# Fitting an antibody Fv to a charged face of Mini-ribonuclease 3

This site on Mini-ribonuclease 3 from Eubacteriales poses a problem of mixed charge. It is mostly helical, and its glutamates lie among lysines and arginines, so a side chain that pairs with one residue risks repelling the next. Every buried polar group must also find a partner to replace the water it loses.

The target sequence: MKETIMNKNIQALLACNKEILNHKATEYSPLALAYIGDGVYEIFVRTYVINKGNAPVNKMHKASRELVRAETQAKIYHSIEKQLTEEETNVLRRGRNAKSISVPKNADMTQYRHATGLEALIGYLYIKGEIERINELINLGLMGLSNEV

The starting Fv: VH: DVQLQESGPSLVKPSQTLSLTCSVTGDLLLRYRSSWIRKFPGNRLEYMGFVAADGDTFYNPSLKSRISITRDTSKNQYYLDLNSVTTEDTATYYCANTRQYYWGQGTLVTVSA VL: DIVLTQSPATLSVTPGNSVSLSCRASQSVRQQLHWYQQKSHESPRLLIKYTSMLESGIPSRFSGSGSGTDFTLSINSVETEDFGMYFCQQRRRTLPTFGGGTKLEIK

Predicted structure:
Amino acid sequence: MKETIMNKNIQALLACNKEILNHKATEYSPLALAYIGDGVYEIFVRTYVINKGNAPVNKMHKASRELVRAETQAKIYHSIEKQLTEEETNVLRRGRNAKSISVPKNADMTQYRHATGLEALIGYLYIKGEIERINELINLGLMGLSNEV
Amino acid sequence: DVQLQESGPSLVKPSQTLSLTCSVTGDLLLRYRSSWIRKFPGNRLEYMGFVAADGDTFYNPSLKSRISITRDTSKNQYYLDLNSVTTEDTATYYCANTRQYYWGQGTLVTVSA
Amino acid sequence: DIVLTQSPATLSVTPGNSVSLSCRASQSVRQQLHWYQQKSHESPRLLIKYTSMLESGIPSRFSGSGSGTDFTLSINSVETEDFGMYFCQQRRRTLPTFGGGTKLEIK
Repeated sequence: MKETIMNKNIQALLACNKEILNHKATEYSPLALAYIGDGVYEIFVRTYVINKGNAPVNKMHKASRELVRAETQAKIYHSIEKQLTEEETNVLRRGRNAKSISVPKNADMTQYRHATGLEALIGYLYIKGEIERINELINLGLMGLSNEV
Repeated sequence: DVQLQESGPSLVKPSQTLSLTCSVTGDLLLRYRSSWIRKFPGNRLEYMGFVAADGDTFYNPSLKSRISITRDTSKNQYYLDLNSVTTEDTATYYCANTRQYYWGQGTLVTVSA
Repeated sequence: DIVLTQSPATLSVTPGNSVSLSCRASQSVRQQLHWYQQKSHESPRLLIKYTSMLESGIPSRFSGSGSGTDFTLSINSVETEDFGMYFCQQRRRTLPTFGGGTKLEIK
């Protein structure tokens, strides 16, 4: 099996924390899955950004902010949807349909909910140890963004 | 490199439990969905079930009353137990991971008196 | 369960010619259709994932197309190493299922 260096590093982090995680992914609420998925998504995004070259840090932060915003995550949501299993689709939609504690006043509600759905799916896959799947989905989503030029 | 290897008996009597082990290199049990798949004579493939890294399991409904898939992460192994076997369970058994991305070599198990 | 029907059951071809293998699903699997090759005495090998994504290390003469219920694996300019069994698999439902296979053999 061939595996990227990033997937190996994230797998080592998951292995390090496995004794602490005493719940199955299905036992977490969609918002709890989105909570951890937000962090996982950002690790992949920042790795993507830093791999483009050793740019000044302020340019890297700007690129990362663009990729983590709800609008971008909503686009990724739609780009990946047809490649999901029934299991993954159910998690994505549960996250999308979860009632948030609060919504930013000026947020596009559709975009915000789709972003939460994406993060819930990523968190779900992370807890289940499916790091290579996360990488596949994020890369597919990033390709979809390029095709919207 | 990642490797999976099946081990266990090649001959099992009817009504007994078929028990197989999949040995995995490189900490795959913590990182991947661990599956069992079998191939019957005549080339029919059947997905049997999985255990995920979080310990969650799924079993083919046709086998659900007879099948158990477990793991031991300290040994990098996961296991198939199939109870109450009949001659219809004669097949080549494969362990696989990463959503059937990578397969073991397979082990032929014959169920006969 | 989603039934996958592969046709033809056997396909005889002279090396150098191109072939197409069909897989039909009993209900939509969207893009969750994958193709495997299995040669004699070997384990299955993933060729194509998600309908059309070529797996790393697989020759570019292999390609996949389709969506929903109707899928095709194409092999341009078949080589002698390509002979063997080909299986489609869906992973849309929680229970993955496989097609009955197509045997690709030398004419």

All structures and outcomes here are computational predictions, untested by any assay. Numbering runs sequentially along each chain, rather than by an antibody scheme. Binder residues are marked heavy or light, and the others belong to the target.

At the start, the heavy chain reaches Q11 and the charged stretch from K128 to R133, while the light chain covers K82 through E86 and reaches E136. Each mutant is compared with its parent, the best design so far.

## 1. Light positions 50 and 92

The light Y50->W/R92->H mutant shows greatly reduced predicted binding, and the starting design remains the parent. There, light Y50 hydrogen-bonds to R133 and E136, and light R92 to T89 and the backbone from L84 to E86. Tryptophan lacks the hydroxyl and histidine lacks arginine's reach, so either could be responsible, but the mutant cannot be placed reliably enough to tell.

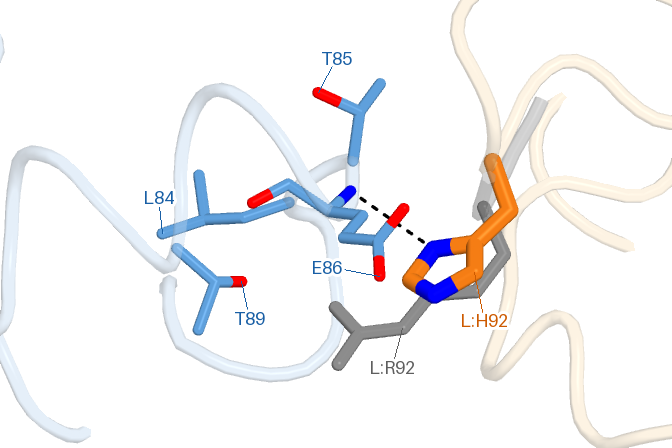
Light R92->H beside L84, T85, E86 and T89, with the old side chain gray, the new one orange and target residues blue. The close-ups each come from a single predicted structure, whose polar contacts are dashed; the text follows the consensus of the predictions, so the two can differ.

## 2. Heavy positions 33 and 102

When heavy R33->L/Y102->G is applied, binding is expected to weaken, so the parent stays. Heavy R33 forms salt bridges with E87 and E130, which leucine cannot do, whereas heavy Y102 has no steady contact. Losing the arginine is the more obvious suspect, though glycine could loosen CDR-H3. The mutant's placement is too uncertain to show what happens.

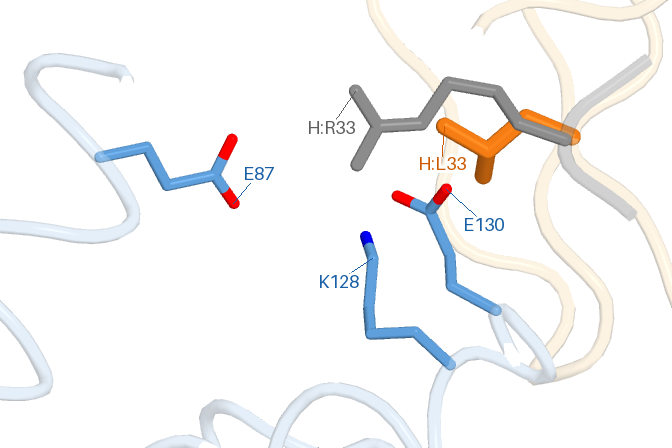
Heavy R33->L with target E87, K128 and E130.

## 3. Heavy positions 31 and 98

Heavy R31->Y/T98->Q against the parent is a predicted tie. The tyrosine keeps the arginine's packing on Q11 and adds L14, while the glutamine reaches E132 from a position that had no steady contact. Touching more of the target brings no evident gain, and neither change is kept.

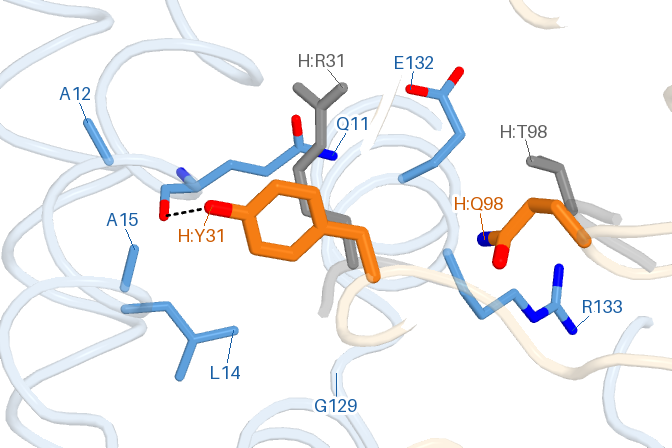
Heavy R31->Y/T98->Q near Q11, L14 and E132.

## 4. Heavy position 102 and light position 93

Heavy Y102->N with light R93->Q leaves the Fv an equally good binder by prediction, and the parent stands. Heavy 102 stays clear of the target with either residue. Light R93 gives up its salt bridge to E86 for a glancing contact, which suggests that this pair contributes little, perhaps because water competes for both charges.

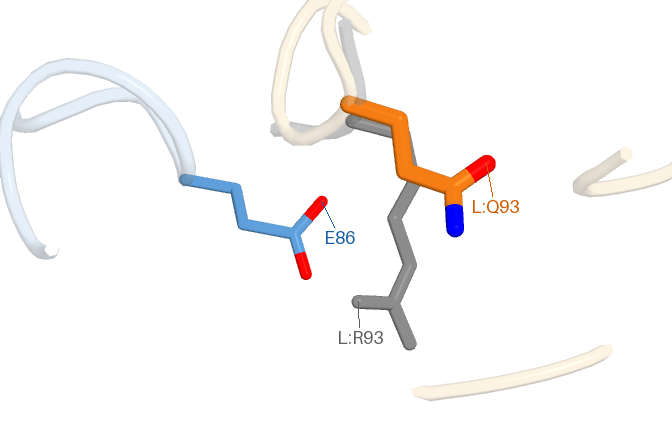
Light R93->Q next to target E86.

## 5. Light positions 31 and 92

The light Q31->A/R92->F mutant shows improved binding in the model and becomes the parent. Alanine preserves the glutamine's packing and backbone hydrogen bond with K82. Phenylalanine gives up the arginine's bonds to L84, T85 and T89, but packs against T85 and E86 and retains the backbone bond to E86. A flat ring may cover this stretch more cheaply than a flexible, charged chain.

The heavy chain adjusts too: heavy Y32 gains E132, while heavy A53 and D54 lose hydrogen bonds to the target backbone. The gain cannot be assigned to either change alone.

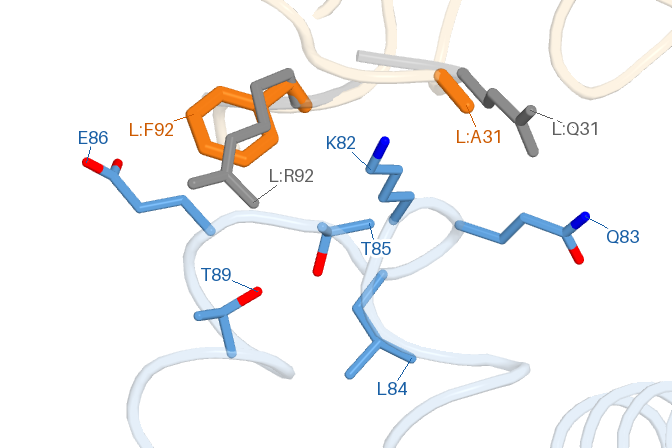
Light Q31->A/R92->F along K82 to E86, with T89.

## 6. Light positions 32 and 50

With light Q32->L/Y50->E, predicted binding persists essentially unchanged, and the parent is retained. Leucine packs on Q83 and T85 but loses the glutamine's bond to the Q83 backbone. Glutamate drops the tyrosine's bonds to R133 and E136 and puts a like charge near E136. Light R30 meanwhile finds the backbones of E81 and L84, which may compensate. Evidently light Y50 is replaceable in some settings.

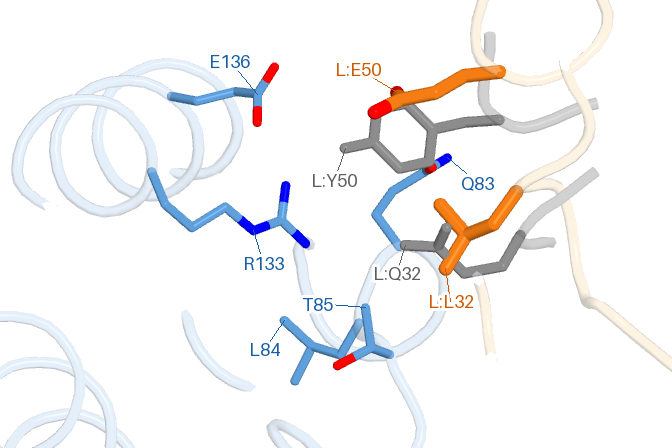
Light Q32->L/Y50->E among Q83, L84, T85, R133 and E136.

## 7. Heavy positions 30 and 99

Heavy L30->T/R99->Y against the parent gives the predicted advantage to the mutant, and both changes carry forward. Heavy R99 bridges E88 and E130, but it also lies against the like-charged R133. Tyrosine keeps the packing on R133 without the repulsion, and that relief may outweigh the lost salt bridges. Heavy 30 exchanges a backbone bond with Q11 for a faint contact with G129, and its share of the gain is unknown.

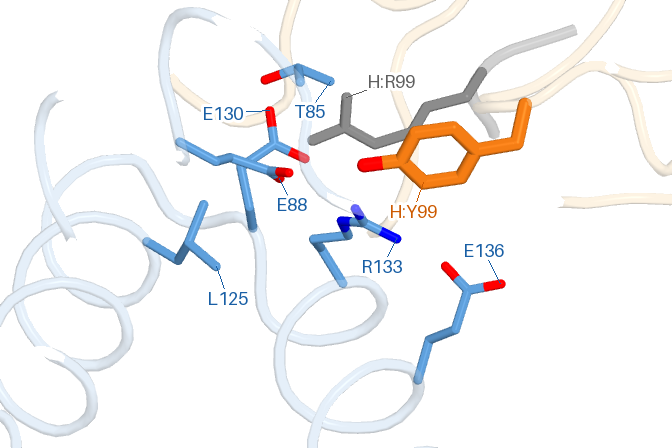
Heavy R99->Y with E88, E130 and R133.

## 8. Heavy positions 31 and 53

Heavy R31->N/A53->G leaves predicted binding about level, so neither change is adopted. Heavy 31 moves from K8 and Q11 to make backbone hydrogen bonds with I131 and E132. Glycine loses the alanine's packing on G129, while heavy D56 gains a salt bridge with K128 and heavy Y99 a bond to E88. The heavy loops appear to trade one set of contacts for a comparable one.

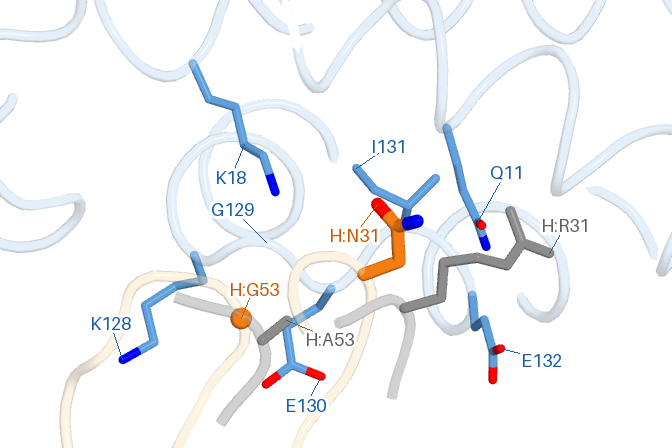
Heavy R31->N/A53->G near Q11, G129, I131 and E132.

## 9. Light positions 32 and 53

The light Q32->N/M53->I mutant shows stronger computed binding and takes over as parent. Glutamine bonds to the Q83 backbone and packs along Q83 to T85. Asparagine, a carbon shorter, bonds to the backbones of both Q83 and L84, plausibly fitting them with less flexibility to lose. Isoleucine only grazes L140, where methionine packed, but light Y50 now packs there. Either change may contribute.

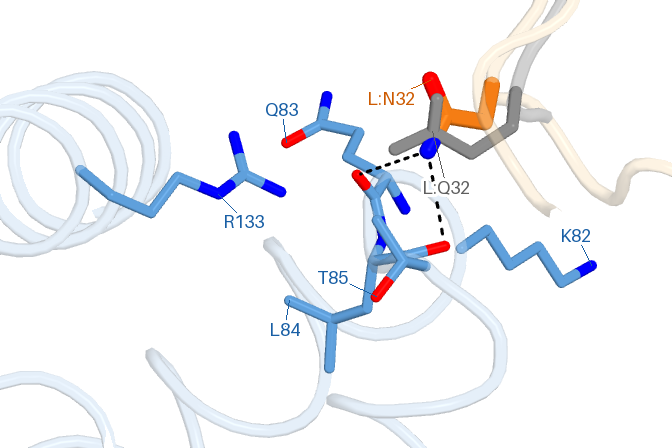
Light Q32->N beside K82, Q83, L84 and T85.

## 10. Heavy positions 26 and 33

When heavy G26->A/R33->H is applied, the modelled interaction weakens, and the parent stays. Histidine still reaches E130, but with a hydrogen bond and packing in place of the salt bridge. Alanine loses the glycine's backbone bond to K8, and heavy D27 and R31 loosen their hold on that helix. Both replacements of heavy R33 accompany a decline, suggesting that its charge matters, although neither comes alone.

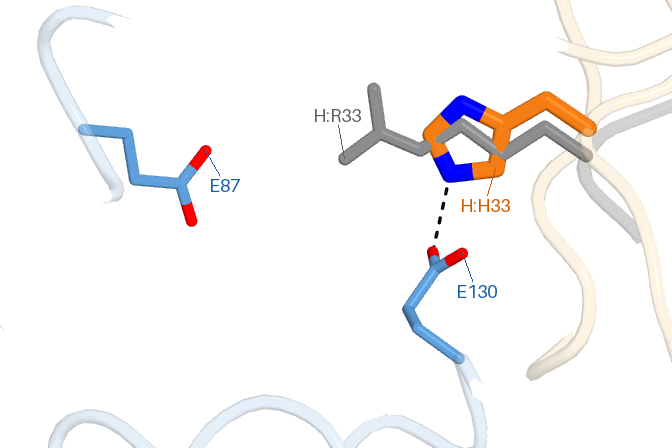
Heavy R33->H with target E87 and E130.

## 11. Heavy positions 31 and 52

Heavy R31->N/A52->S against the parent gives the predicted advantage to the parent, which is kept. Asparagine again abandons K8 and Q11, but now only brushes E132, without the backbone bonds seen in mutant 8. Heavy D27 also leaves K8. Serine, like alanine, hardly reaches E130. The cost may come from releasing the N-terminal helix with nothing in return, though an effect of the serine is possible.

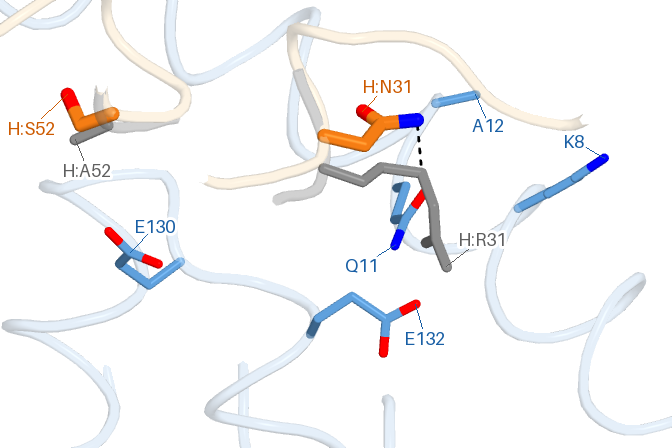
Heavy R31->N/A52->S near K8, Q11, E130 and E132.

## 12. Light positions 29 and 93

Light V29->Y/R93->Y makes the Fv a weaker binder by prediction and is set aside. Tyrosine at light 93 keeps the packing on E86 without the salt bridge, but mutant 4 loses that bridge at no apparent cost. Light V29 has no steady contact, and its replacement only skims K82. The larger ring might disturb CDR-L1, but the contacts do not settle the cause.

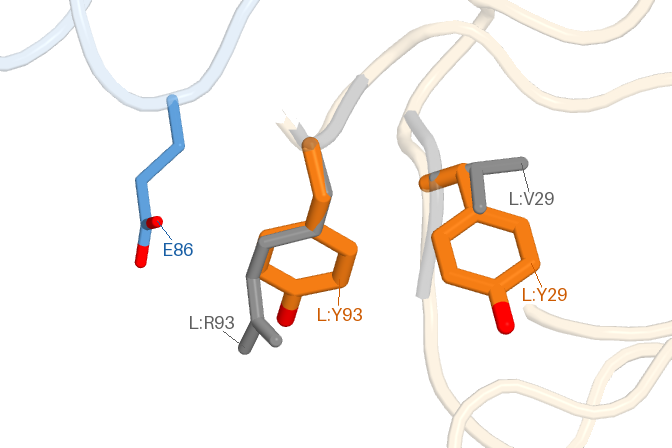
Light V29->Y/R93->Y with target E86.

## 13. Light positions 50 and 91

The light Y50->L/R91->T mutant shows reduced predicted binding, leaving the parent in place. Leucine retains Q83 but loses the tyrosine's bonds to R133 and E136 and its packing on L140. Light N32 also loses its bond to Q83, while light 91 is marginal to T85 either way. Since glutamate at light 50 is tolerated in mutant 6, the cost may depend on this parent's packing or on the accompanying threonine.

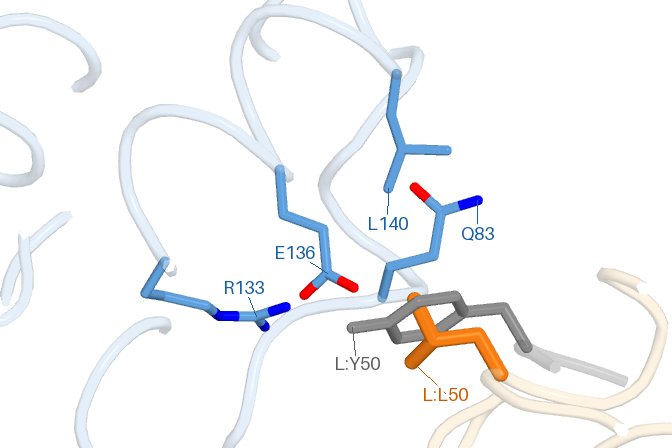
Light Y50->L among Q83, R133, E136 and L140.

## 14. Heavy position 28 and light position 30

With heavy L28->V and light R30->Y, binding is expected to stay about the same, and the parent continues. Tyrosine packs on K82 as the arginine does and removes a like charge near target R93. Valine loses only a slight contact with A12. Either the repulsion is mild, or its relief is offset by heavy D27 and A53 losing their packing.

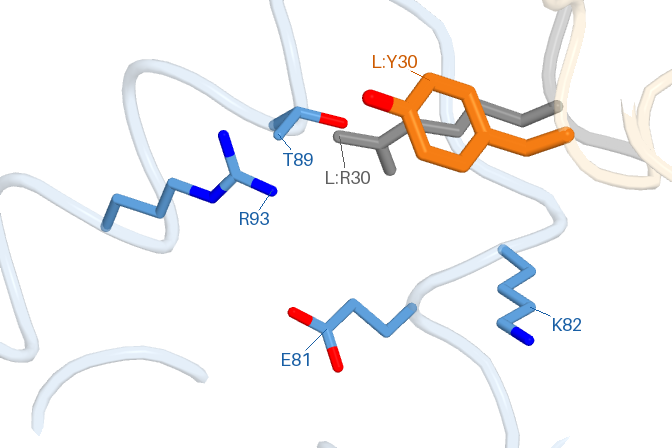
Light R30->Y with target E81, K82, T89 and R93.

## 15. Heavy positions 31 and 102

Heavy R31->L/Y102->W against the parent is a computed draw, and neither change is kept. Leucine packs on N7 and Q11, giving up K8 and the hydrogen bond to Q11. Heavy 102 again makes no steady contact. New contacts from heavy Y99 and Q100 to E132 may balance the losses.

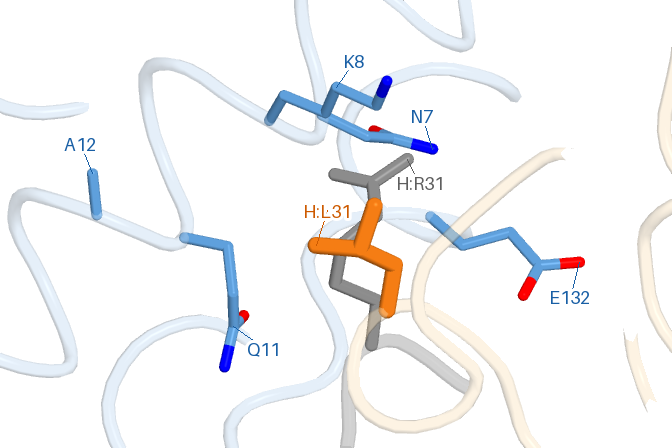
Heavy R31->L near N7, K8 and Q11.

## 16. Heavy position 27 and light position 30

Heavy D27->E with light R30->F leaves an equally good predicted binder, so the parent holds. Phenylalanine keeps the packing on K82, and removing the charge near target R93 again brings no net gain. The longer glutamate makes less contact with K8 than aspartate does, and heavy G26 and R31 lose their hydrogen bonds to that helix.

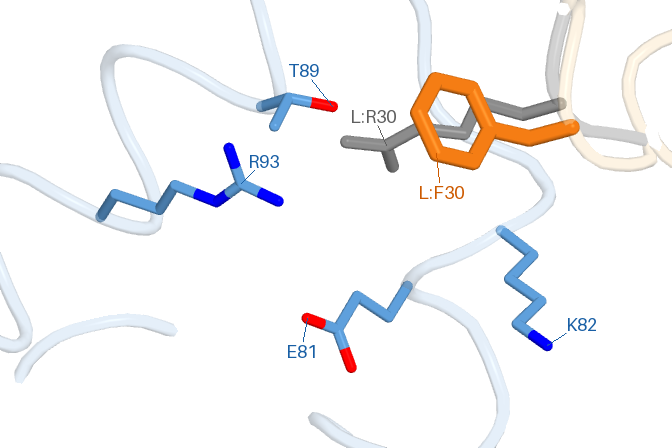
Light R30->F with target E81, K82, T89 and R93.

## What the target asks of a binder

The best design is mutant 9, which carries heavy L30->T/R99->Y and light Q31->A/Q32->N/M53->I/R92->F. It is predicted to bind far better than the start, with a confidently modelled interface.

The final Fv: VH: DVQLQESGPSLVKPSQTLSLTCSVTGDLLTRYRSSWIRKFPGNRLEYMGFVAADGDTFYNPSLKSRISITRDTSKNQYYLDLNSVTTEDTATYYCANTYQYYWGQGTLVTVSA VL: DIVLTQSPATLSVTPGNSVSLSCRASQSVRANLHWYQQKSHESPRLLIKYTSILESGIPSRFSGSGSGTDFTLSINSVETEDFGMYFCQQRFRTLPTFGGGTKLEIK

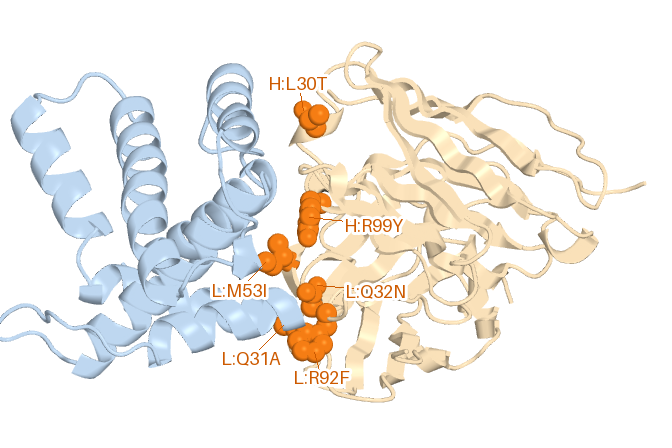
The whole final complex, with the target pale blue, the binder pale orange and side chains that differ from the start as orange spheres.

With the caveat that every change comes in a pair, the predictions favor following the target backbone from K82 to E86. A small residue suffices at light 31, a short amide at light 32 bonds to Q83 and L84, and phenylalanine at light 92 covers T85 and E86. Around R133 they favor neutral aromatics: heavy Y99 packs against it, and light Y50 bonds to it and E136 while reaching L140.

Charge appears most useful at heavy R33, opposite E130. Heavy D54 and D56 meet K128 and K24, but their importance is untested. Heavy 31 and 102 and light 30 accept varied side chains, and the salt bridge from light R93 looks optional.

The predictions caution against removing the charge at heavy 33, placing arginine against R133, or releasing K8 and Q11 without compensation. Bulk at light 29 and tryptophan or leucine at light 50 are also suspect. Overall, they favor backbone hydrogen bonds and well-placed rings over a salt bridge to every available glutamate.